The target is a type III pantothenate kinase from an unclassified Synechococcus.

Target sequence: MGAGDLWLLIGNSRWHWVEALAEAASDPGSPVLRFSHSPPPPDPALLPWERLRAWAAVGPVPFQGRENTCQLAPMEGRRLQLEQVPLQQLPPWLGIDRALVGWQAWQRQGRLGRGAVLVADAGTALSLTRIGATGAFAGGRLQPGVSTQLSCLGRATELLPLLVPGPEGLDRLAEAIDPWPIETEQAMRVGCLLGLAAAVAQAWRDLQPLEPTALWLTGGDAPSLAPLLRREQVPFKLAPELALEALVALSSDPDPRGSAGPSPRP

Starting nanobody, numbered sequentially: QVQLAESGGGLVQPGGSLRLSCSASGGFPRNSLVGWYRQAPGKQRELVASILMLSSRYTNYADSVKGRFTISRDNVEKRVYLEMNNLKPEDTAVYYCNAIGGGTAYWGQGTQVTVSS

The predicted pose of the binder on its target:
């Protein structure tokens, strides 16, 4: 892994990038990473594919034409497959993004204490993914995310407006939410946000008597849900880049023989 | 079809040391997460330490063993080690090697570690 290396997660609505910049001074051998998120590129052939170390996809892959794929053929061997994520009991149809966030949350939870995790990934969909304490996939839930719900309301009803997404506005709305607004557009936004936060909170509460479970919040809409989960008094860890962190971890070249992990002091 | 074999258990006095070894028939899959679990009589199996075979910087340790135990790997010899120092009576348990890779989990048969004077 060296400076200038790239990783890519192809999502359904956006492309998610990681770039290795330089090694951290406080942790040699660990690169400084830059994360970025963009719409799908208009011309994928212009991208710096030669720098790509690994990639994964749950959305449309642009390698369809033979001419476009000639220079990209070596990259197919760098695609991370679902079975390379070290979780057990993964269904073969599970989206690799859910496996990636699940594994990374489970790994990071281990450093804070052992236990099961529930990962809420808030994007185009809200996905809830359970990983048991031993690393087994334990099911999940899928529902439309905020923007998807708002689009549905505008398309499916005669009188409701089709709202254009404004990601900055949703965070501010959530920080100072009026739970009973009069204006129709705010009623739509508030209803969708509170409904999603309630779904996450209830899922976490349902798990506590069965298996104490830590909640991890990730994805582009996580900032909009975080204040609402605090109002619900639901403890969580905010980790926006779980999927990309996992992609980097699971696509690195092996360390030399005899390498030991650090043994942290008690 | 991966089969795990543990070795290195035994009886040791408090404050002593042991080194456990785990091997996998045919080697560990590239992205395997390999770890040691332990189970004392009447208790549930718990994680002791784990390491990602791809990169040793991805390790986890139970709080009770931090600073005393070290997990390591050898990709040439295809082994994972648990070095256990300053052993205490509460470390007495059957220690199991576990590997998660290729969508499934593999367990060894276990090796007994007994810490007593």
């Amino acid at each position: 892994m060296g400076a200038g290396d790239l990783w890519l997660l192809i999502g359904n609505s956006r492309w998610h990038w990681v770039e290795a910049l330089a090694e951290a001074a406080s942790d040699p051998g660990s690169p400084v990473l830059r994360f970025s998120h963009s719409p799908p590129p208009p011309d994928p052939a212009l991208l710096p594919w030669e720098r790509l170390r690994a990639w994964a996809a749950v959305g449309p892959v642009p390698f369809q034409g033979r001419e476009n794929t000639c220079q990209l053929a070596p990259m197919e061997g760098r695609r991370l497959q679902l079975e390379q994520v070290p979780l057990q009991q993964l269904p073969p149809w599970l989206g690799i993004d859910r496996a990636l966030v699940g594994w990374q949350a489970w790994q990071r939870q281990g450093r804070l204490g052992r236990g099961a995790v529930l990962v809420a990934d808030a994007g185009t969909a809200l996905s809830l993914t359970r990983i048991g304490a031993t690393g087994a996939f334990a099911g999940g839930r899928l529902q439309p995310g905020v923007s998807t719900q708002l689009s549905c309301l505008g398309r499916a009803t005669e009188l409701l407006p089709l709202l254009v997404p404004g990601p900055e506005g949703l965070d501010r709305l959530a920080e100072a939410i009026d739970p009973w607004p009069i204006e129709t557009e705010q009623a739509m936004r508030v209803g969708c946000l509170l409904g999603l936060a309630a779904a996450v909170a209830q899922a976490w509460r349902d798990l506590q008597p069965l298996e104490p479970t830590a909640l991890w919040l990730t994805g582009g809409d996580a900032p909009s849900l975080a204040p609402l989960l605090r109002r619900e008094q639901v403890p969580f860890k905010l980790a926006p880049e779980l999927a990309l962190e996992a992609l980097v971890a699971l696509s690195s070249d092996p360390d030399p023989r005899g390498s030991a992990g650090p043994s942290p002091r008690p | 079809q991966v089969q795990l074999a543990e070795s290195g258990g035994g009886l040791v006095q408090p404050g002593g040391s042991l080194r456990l070894s785990c091997s996998a028939s045919g080697g560990f899959p590239r992205n395997s997460l390999v770890g040691w679990y332990r189970q004392a009589p009447g208790k549930q199996r718990e994680l002791v330490a784990s390491i990602l075979m791809l990169s040793s910087r991805y390790t986890n340790y139970a709080d009770s063993v931090k600073g005393r135990f070290t997990i390591s790997r050898d990709n040439v010899e295809k082994r994972v080690y648990l070095e256990m120092n300053n052993l205490k009576p509460e470390d007495t348990a059957v220690y199991y090697c576990n590997a998660i890779g290729g969508g499934t989990a593999y367990w060894g048969q276990g090796t007994q570690v007994t810490v007593s004077s």

All structures and outcomes here are computed rather than measured, with each effect judged by comparing predicted interfaces.

## Leu33Ile/Ile100Trp

The Leu33Ile/Ile100Trp mutant ranks worse than the starting nanobody. In the parent sequence, Leu33 in CDR1 rests against the target's Pro86 and Trp106, while Ile100 in CDR3 covers target Pro86, Leu87 and Gln88. The mutant cannot be placed reliably. Both changes keep their hydrophobic character, so shape may be the problem, though either could be responsible.

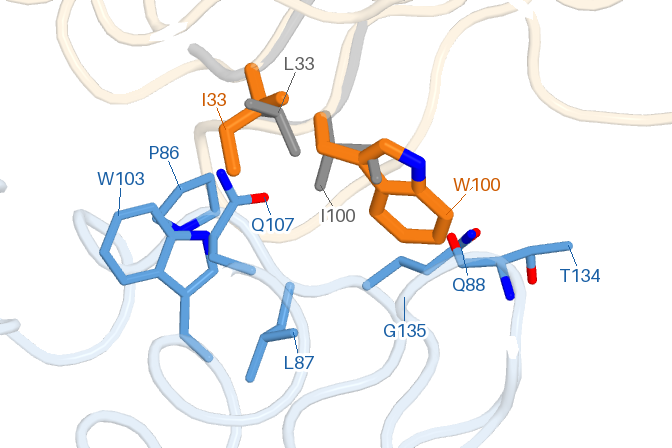
Leu33Ile/Ile100Trp laid onto the parent pose near target Pro86, Leu87 and Gln88, with old side chains gray, new ones orange and target residues blue. Throughout, dashed lines are the polar contacts of just the one model drawn; only those that persist from model to model count as bonds in the text.

## Thr59Gln

Predicted affinity decreases with Thr59Gln. This CDR2 threonine lies against target Gly261 and hydrogen-bonds through its backbone to target Arg111. Glutamine could in principle keep a backbone bond, but no dependable complex emerges. A flexible polar side chain may pack poorly here.

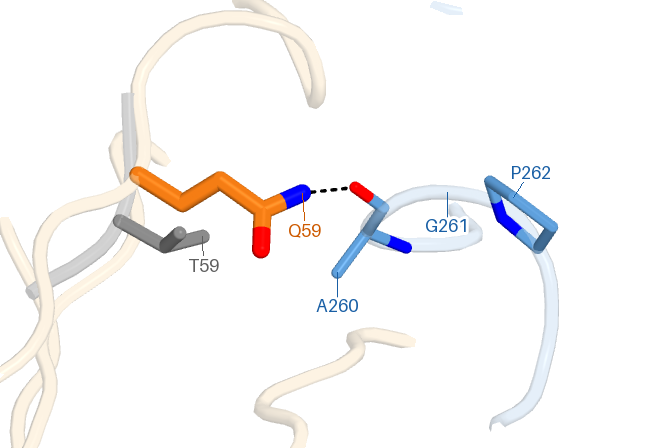
Thr59Gln beside target Ala260, Gly261 and Pro262.

## Leu33Glu

Leu33Glu is predicted to bind more weakly, and its binding geometry is uncertain. The change puts a carboxylate where leucine meets the nonpolar rings of target Pro86 and Trp106. Stripping water from a charge without giving it a partner is costly, which probably explains the result.

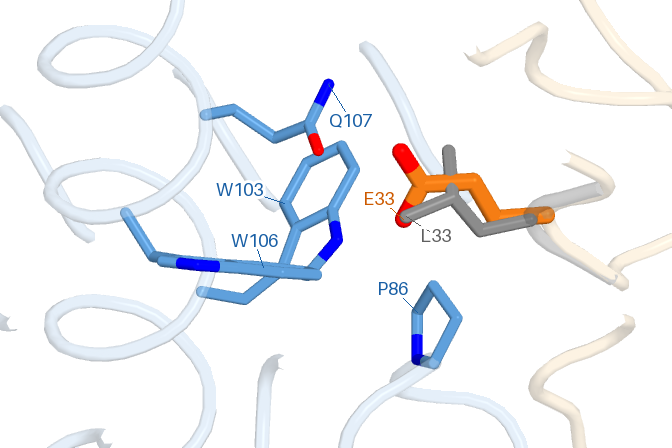
Leu33Glu laid onto the parent pose near target Pro86 and Trp106.

## Ser56Gln/Arg57Pro

Ser56Gln/Arg57Pro also ranks below the parent sequence. In CDR2, Ser56 hydrogen-bonds to target Asp255 through both backbone and side chain and touches target Ser259, while Arg57 only grazes the target. The mutant has no well-defined pose. Glutamine may be too long to reproduce serine's bonding, or proline may distort the loop.

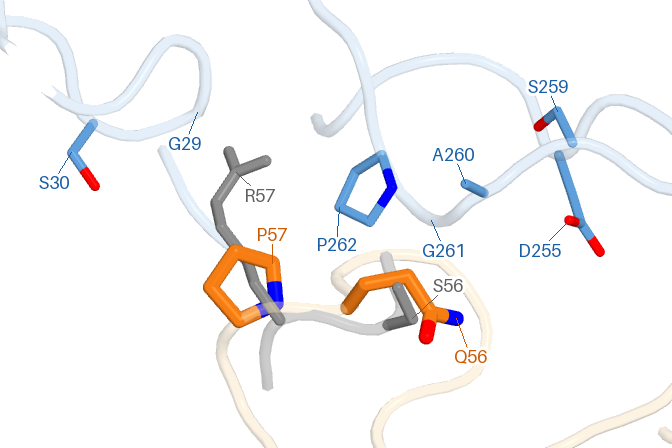
Ser56Gln/Arg57Pro near target Asp255 and Ser259.

## Thr59Tyr/Thr104Arg

With Thr59Tyr/Thr104Arg, predicted affinity increases, and this mutant becomes the parent sequence. Tyr59 keeps the backbone bond to target Arg111 and extends its packing from Gly261 to Ala260, plausibly because a flat ring suits such small residues. In CDR3, Thr104 brushed target Leu87 and Gln88, whereas Arg104 makes no lasting contact.

Binder Ile51 and Tyr61 also pick up target Ala260, and Ser56 reaches Gly258, although Leu54 and Ser56 lose their hydrogen bonds to Asp255. The contacts point toward the tyrosine, but neither change is tested alone.

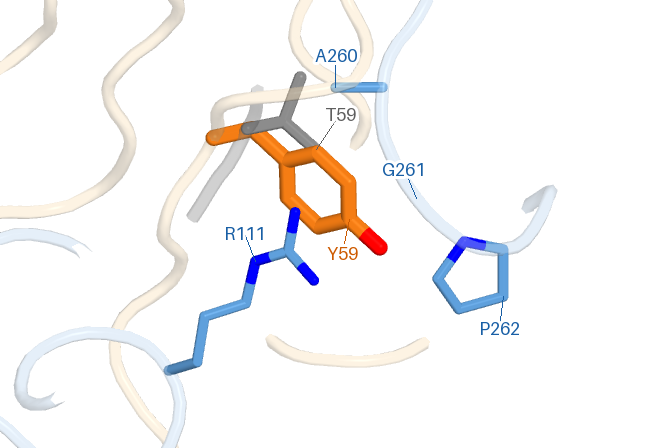
Thr59Tyr with target Arg111, Ala260 and Gly261.

## Asn31Asp/Ile100Val

Asn31Asp/Ile100Val ranks far worse than the new parent sequence and yields no trustworthy pose. Asn31 in CDR1 hydrogen-bonds to the backbone of target Gln84 and Leu250, and aspartate lacks its amide hydrogen donor. Valine, meanwhile, offers less surface than Ile100 does to target Pro86 and Leu87. Either loss could matter.

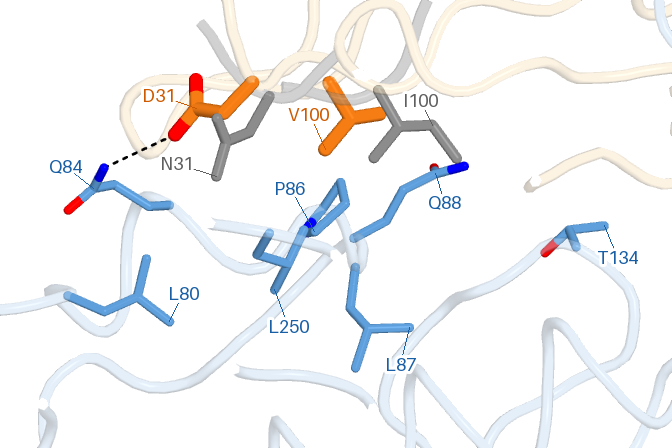
Asn31Asp/Ile100Val near target Gln84, Pro86, Leu87 and Leu250.

## Ile51Pro/Ser56Leu

Predicted affinity falls sharply for Ile51Pro/Ser56Leu. These CDR2 residues normally meet the target's C-terminal tail, Ile51 at Ala260 and Ser56 at Gly258 and Ser259. The mutant's placement is unresolved. Proline removes a backbone hydrogen donor and could disturb the base of the loop, while leucine adds nonpolar bulk at a small polar site.

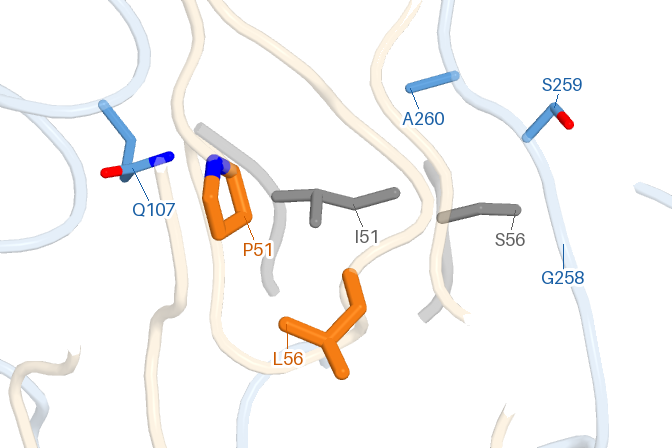
Ile51Pro/Ser56Leu laid onto the parent pose beside target Gly258, Ser259 and Ala260.

## Ile100Phe/Ala105Leu

Ile100Phe/Ala105Leu is predicted to bind much more weakly. Both changes enlarge CDR3 side chains that already touch the target, Ile100 at Pro86 and Leu87, and Ala105 at Gln88. Crowding along this loop is a reasonable guess, but there is no reliable structure to confirm it.

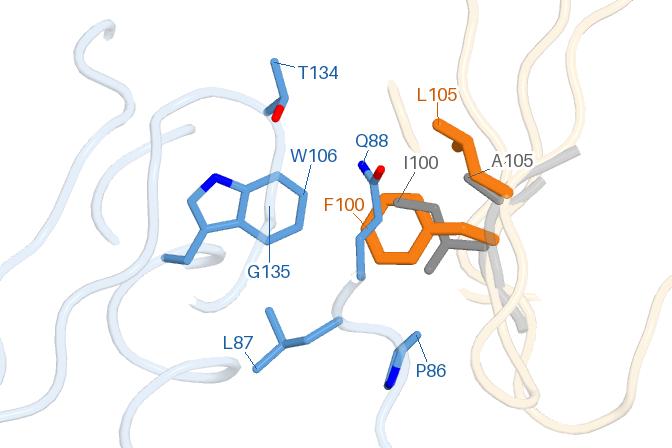
Ile100Phe/Ala105Leu beside target Pro86, Leu87 and Gln88.

## Ile51Trp/Leu54Tyr

The Ile51Trp/Leu54Tyr mutant ranks far below the parent sequence. Ile51 contacts target Ala260, and Leu54, also in CDR2, sits against target Leu250 and Pro254. With large aromatics at both positions, the model finds no convincing arrangement. One or both rings may exceed the available space.

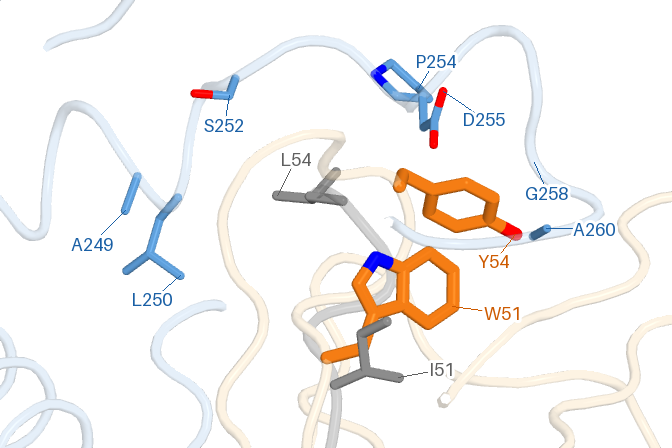
Ile51Trp/Leu54Tyr near target Leu250, Pro254 and Ala260.

## Tyr58Leu/Ile100Thr

Tyr58Leu/Ile100Thr brings a large drop in predicted affinity and leaves the pose uncertain. Leucine removes the CDR2 ring that leans on target Ala249. Threonine keeps isoleucine's branching but is smaller and brings a hydroxyl toward target Pro86 and Leu87. Nonpolar packing could suffer at either site.

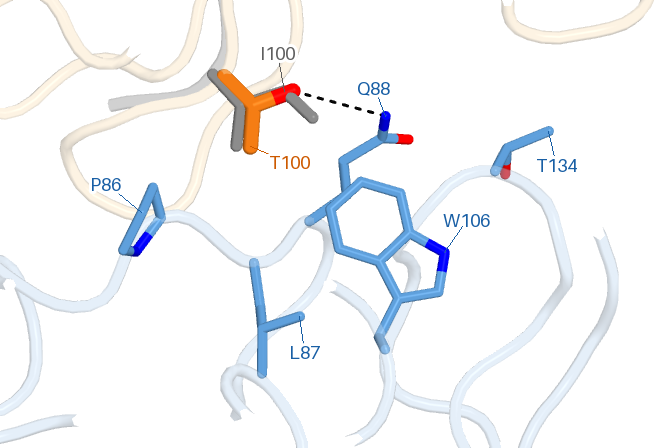
Ile100Thr beside target Pro86, Leu87 and Trp106.

## Tyr59Thr/Ile100Met

Tyr59Thr/Ile100Met ranks much worse, again without a dependable complex. Restoring threonine gives up the ring that covers target Ala260 and Gly261. Methionine is hydrophobic, but being unbranched and flexible, it may fit target Pro86 and Leu87 less snugly than isoleucine. The two effects cannot be separated.

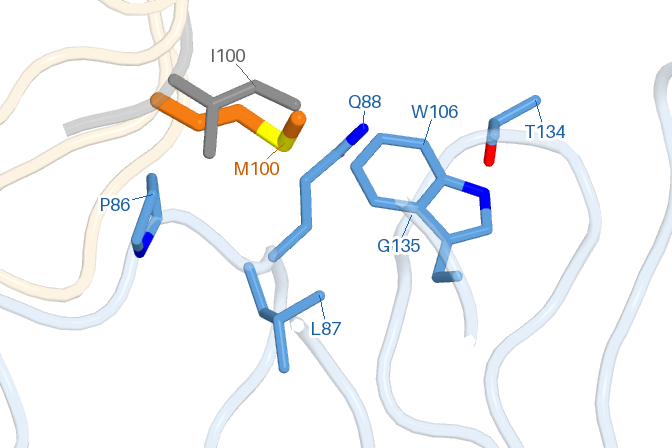
Ile100Met near target Pro86, Leu87 and Trp106.

## Arg30His/Leu33Arg

Much weaker binding is predicted for Arg30His/Leu33Arg, which fails to settle into a clear pose. Arg30 in CDR1 only skims target Gln84, whereas Leu33 now contacts target Pro86, Trp106 and Gln107. A charge on that largely nonpolar patch is the likelier liability, though the histidine may contribute.

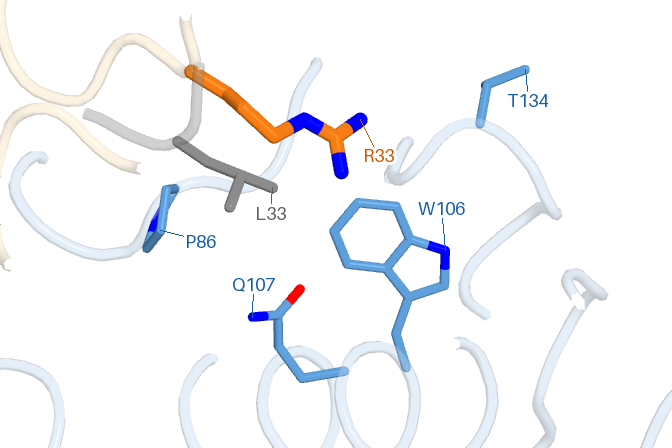
Leu33Arg with target Pro86, Trp106 and Gln107.

## Ser55Asn/Tyr59Phe

Ser55Asn/Tyr59Phe is predicted to bind more tightly and takes over as the parent sequence. Ser55 in CDR2 had no persistent contact, but the longer Asn55 touches target Ala249 and hydrogen-bonds to its backbone. Phe59 keeps the backbone bond to target Arg111 and the packing on Ala260, though not on Gly261, so the tyrosine hydroxyl appears dispensable.

Binder Leu54 and Ser56 gain backbone bonds to target Asp253, and Tyr61 bonds to the Gly261 backbone. Packing is lost between binder Leu47 and target Arg114, Ile51 and Ala260, and Leu54 and Leu250. The added hydrogen bonds may outweigh those losses, but the credit belongs to the pair of changes.

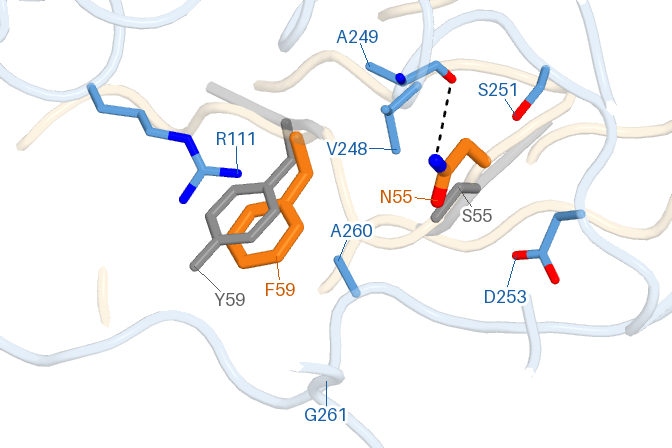
Ser55Asn/Tyr59Phe near target Arg111, Ala249, Asp253 and Ala260.

## Ile51His

Ile51His alone produces a large increase in predicted affinity and is carried forward. Its own contacts do not explain this: Ile51 by now hardly reaches target Ala260, and His51 has no stable target contact.

Instead, the pose shifts. Binder Tyr58 and Asn60 gain hydrogen bonds to target Gln107, and framework Leu47 meets target Gly110. Binder Asn31 loses its bond to Gln84, Leu33 its contact with Gln107, and Phe59 its backbone bond to Arg111. Histidine may act indirectly, seating CDR2 against the target's helix in a way that proline and tryptophan might not allow.

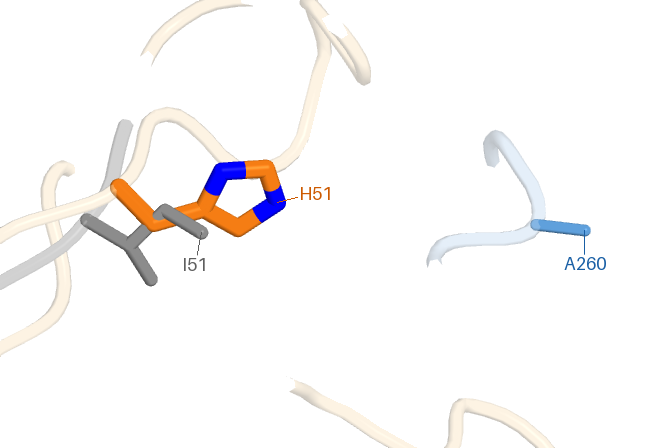
Ile51His with target Ala260.

## Leu33Arg/Arg104Tyr

Leu33Arg/Arg104Tyr ranks worse than the His51 parent sequence. This time Arg33 can be placed: it preserves leucine's packing on target Pro86 and Trp106 and adds a hydrogen bond to Gln107. Tyr104, like the arginine it replaces, only brushes target Gln88.

Binder Ser56 and Asn75 gain contacts with target Asp255, but Gly103 in CDR3 loses its backbone bond to target Gln89. That loss, or the cost of partly burying a charge, may outweigh the new interactions.

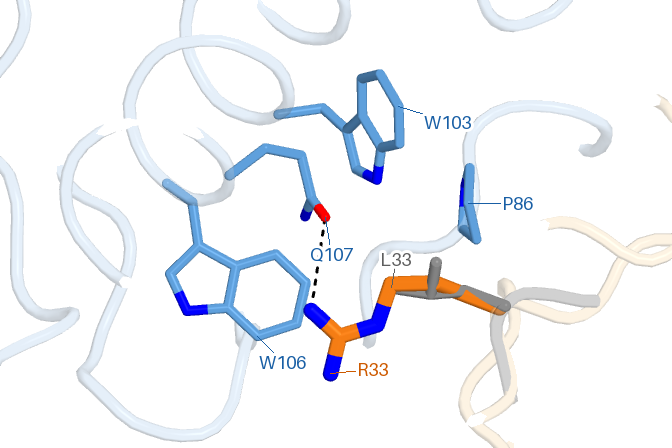
Leu33Arg near target Pro86, Trp106 and Gln107.

## Tyr58Phe/Ile100Trp

Predicted affinity decreases steeply with Tyr58Phe/Ile100Trp, and no reliable pose remains. In the parent sequence, Tyr58 packs against target Trp103 and Ala249 and hydrogen-bonds to Gln107, a bond that phenylalanine's side chain cannot make. Ile100 nestles among target Pro86, Leu87 and Trp106, where tryptophan may be too bulky. Either change could account for the drop.

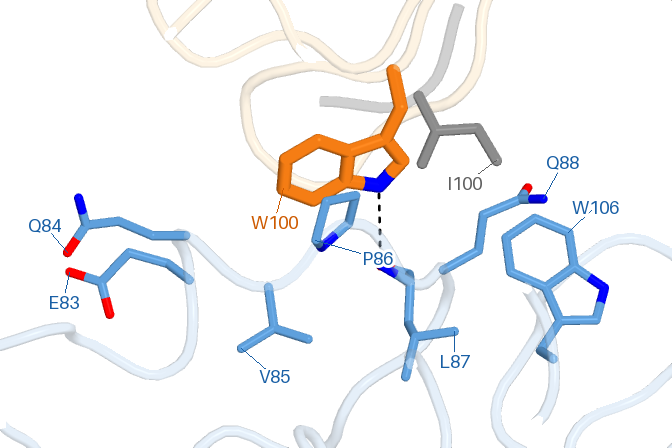
Ile100Trp beside target Pro86, Leu87 and Trp106.

## What the predictions favor

The best design carries Ile51His/Ser55Asn/Thr59Phe/Thr104Arg relative to the starting nanobody. It ranks far better than the start and has a confidently predicted interface.

Final sequence: QVQLAESGGGLVQPGGSLRLSCSASGGFPRNSLVGWYRQAPGKQRELVASHLMLNSRYFNYADSVKGRFTISRDNVEKRVYLEMNNLKPEDTAVYYCNAIGGGRAYWGQGTQVTVSS

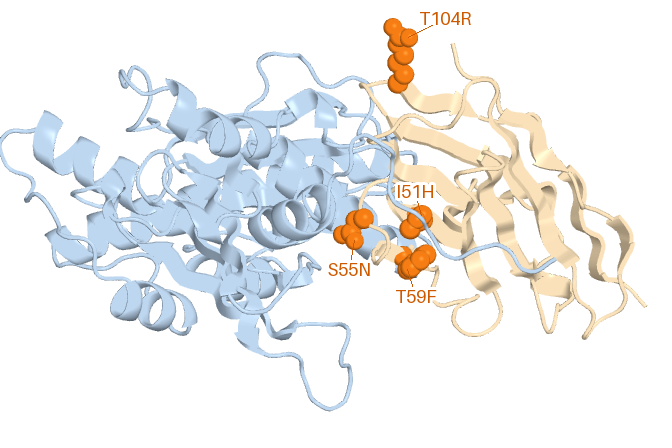
The final complex, with the target pale blue, the binder pale orange and side chains that differ from the start as orange spheres.

The predictions favor medium-sized aliphatic side chains on the target's patch of Pro86, Leu87 and Trp106, supplied by binder Leu33 and Ile100. Every mutant that replaces either ranks worse, although only Leu33Glu isolates one position. Alongside them, binder Ala105 fits against target Gln88, and Gly103 bonds to the Gln89 backbone.

The neighboring helical surface is best served by a mix of packing and neutral hydrogen bonds. Binder Leu52 and Tyr58 cover target Trp103 and Ala249, Asn55 bonds to the Ala249 backbone, and Tyr58 and Asn60 engage Gln107. Framework Asn60 and Asp63 also hold target Arg111. An aromatic ring appears suitable at binder position 59, ending up against target Pro262, though contacts with this tail vary between designs. His51 is the only change shown to help by itself, apparently through the overall pose.

The predictions argue against charge at binder position 33, glutamine at 59 and resizing Ile100. More tentatively, since these come only from paired changes, they disfavor proline in CDR2, larger residues at 54, 56 and 105, and giving up Tyr58.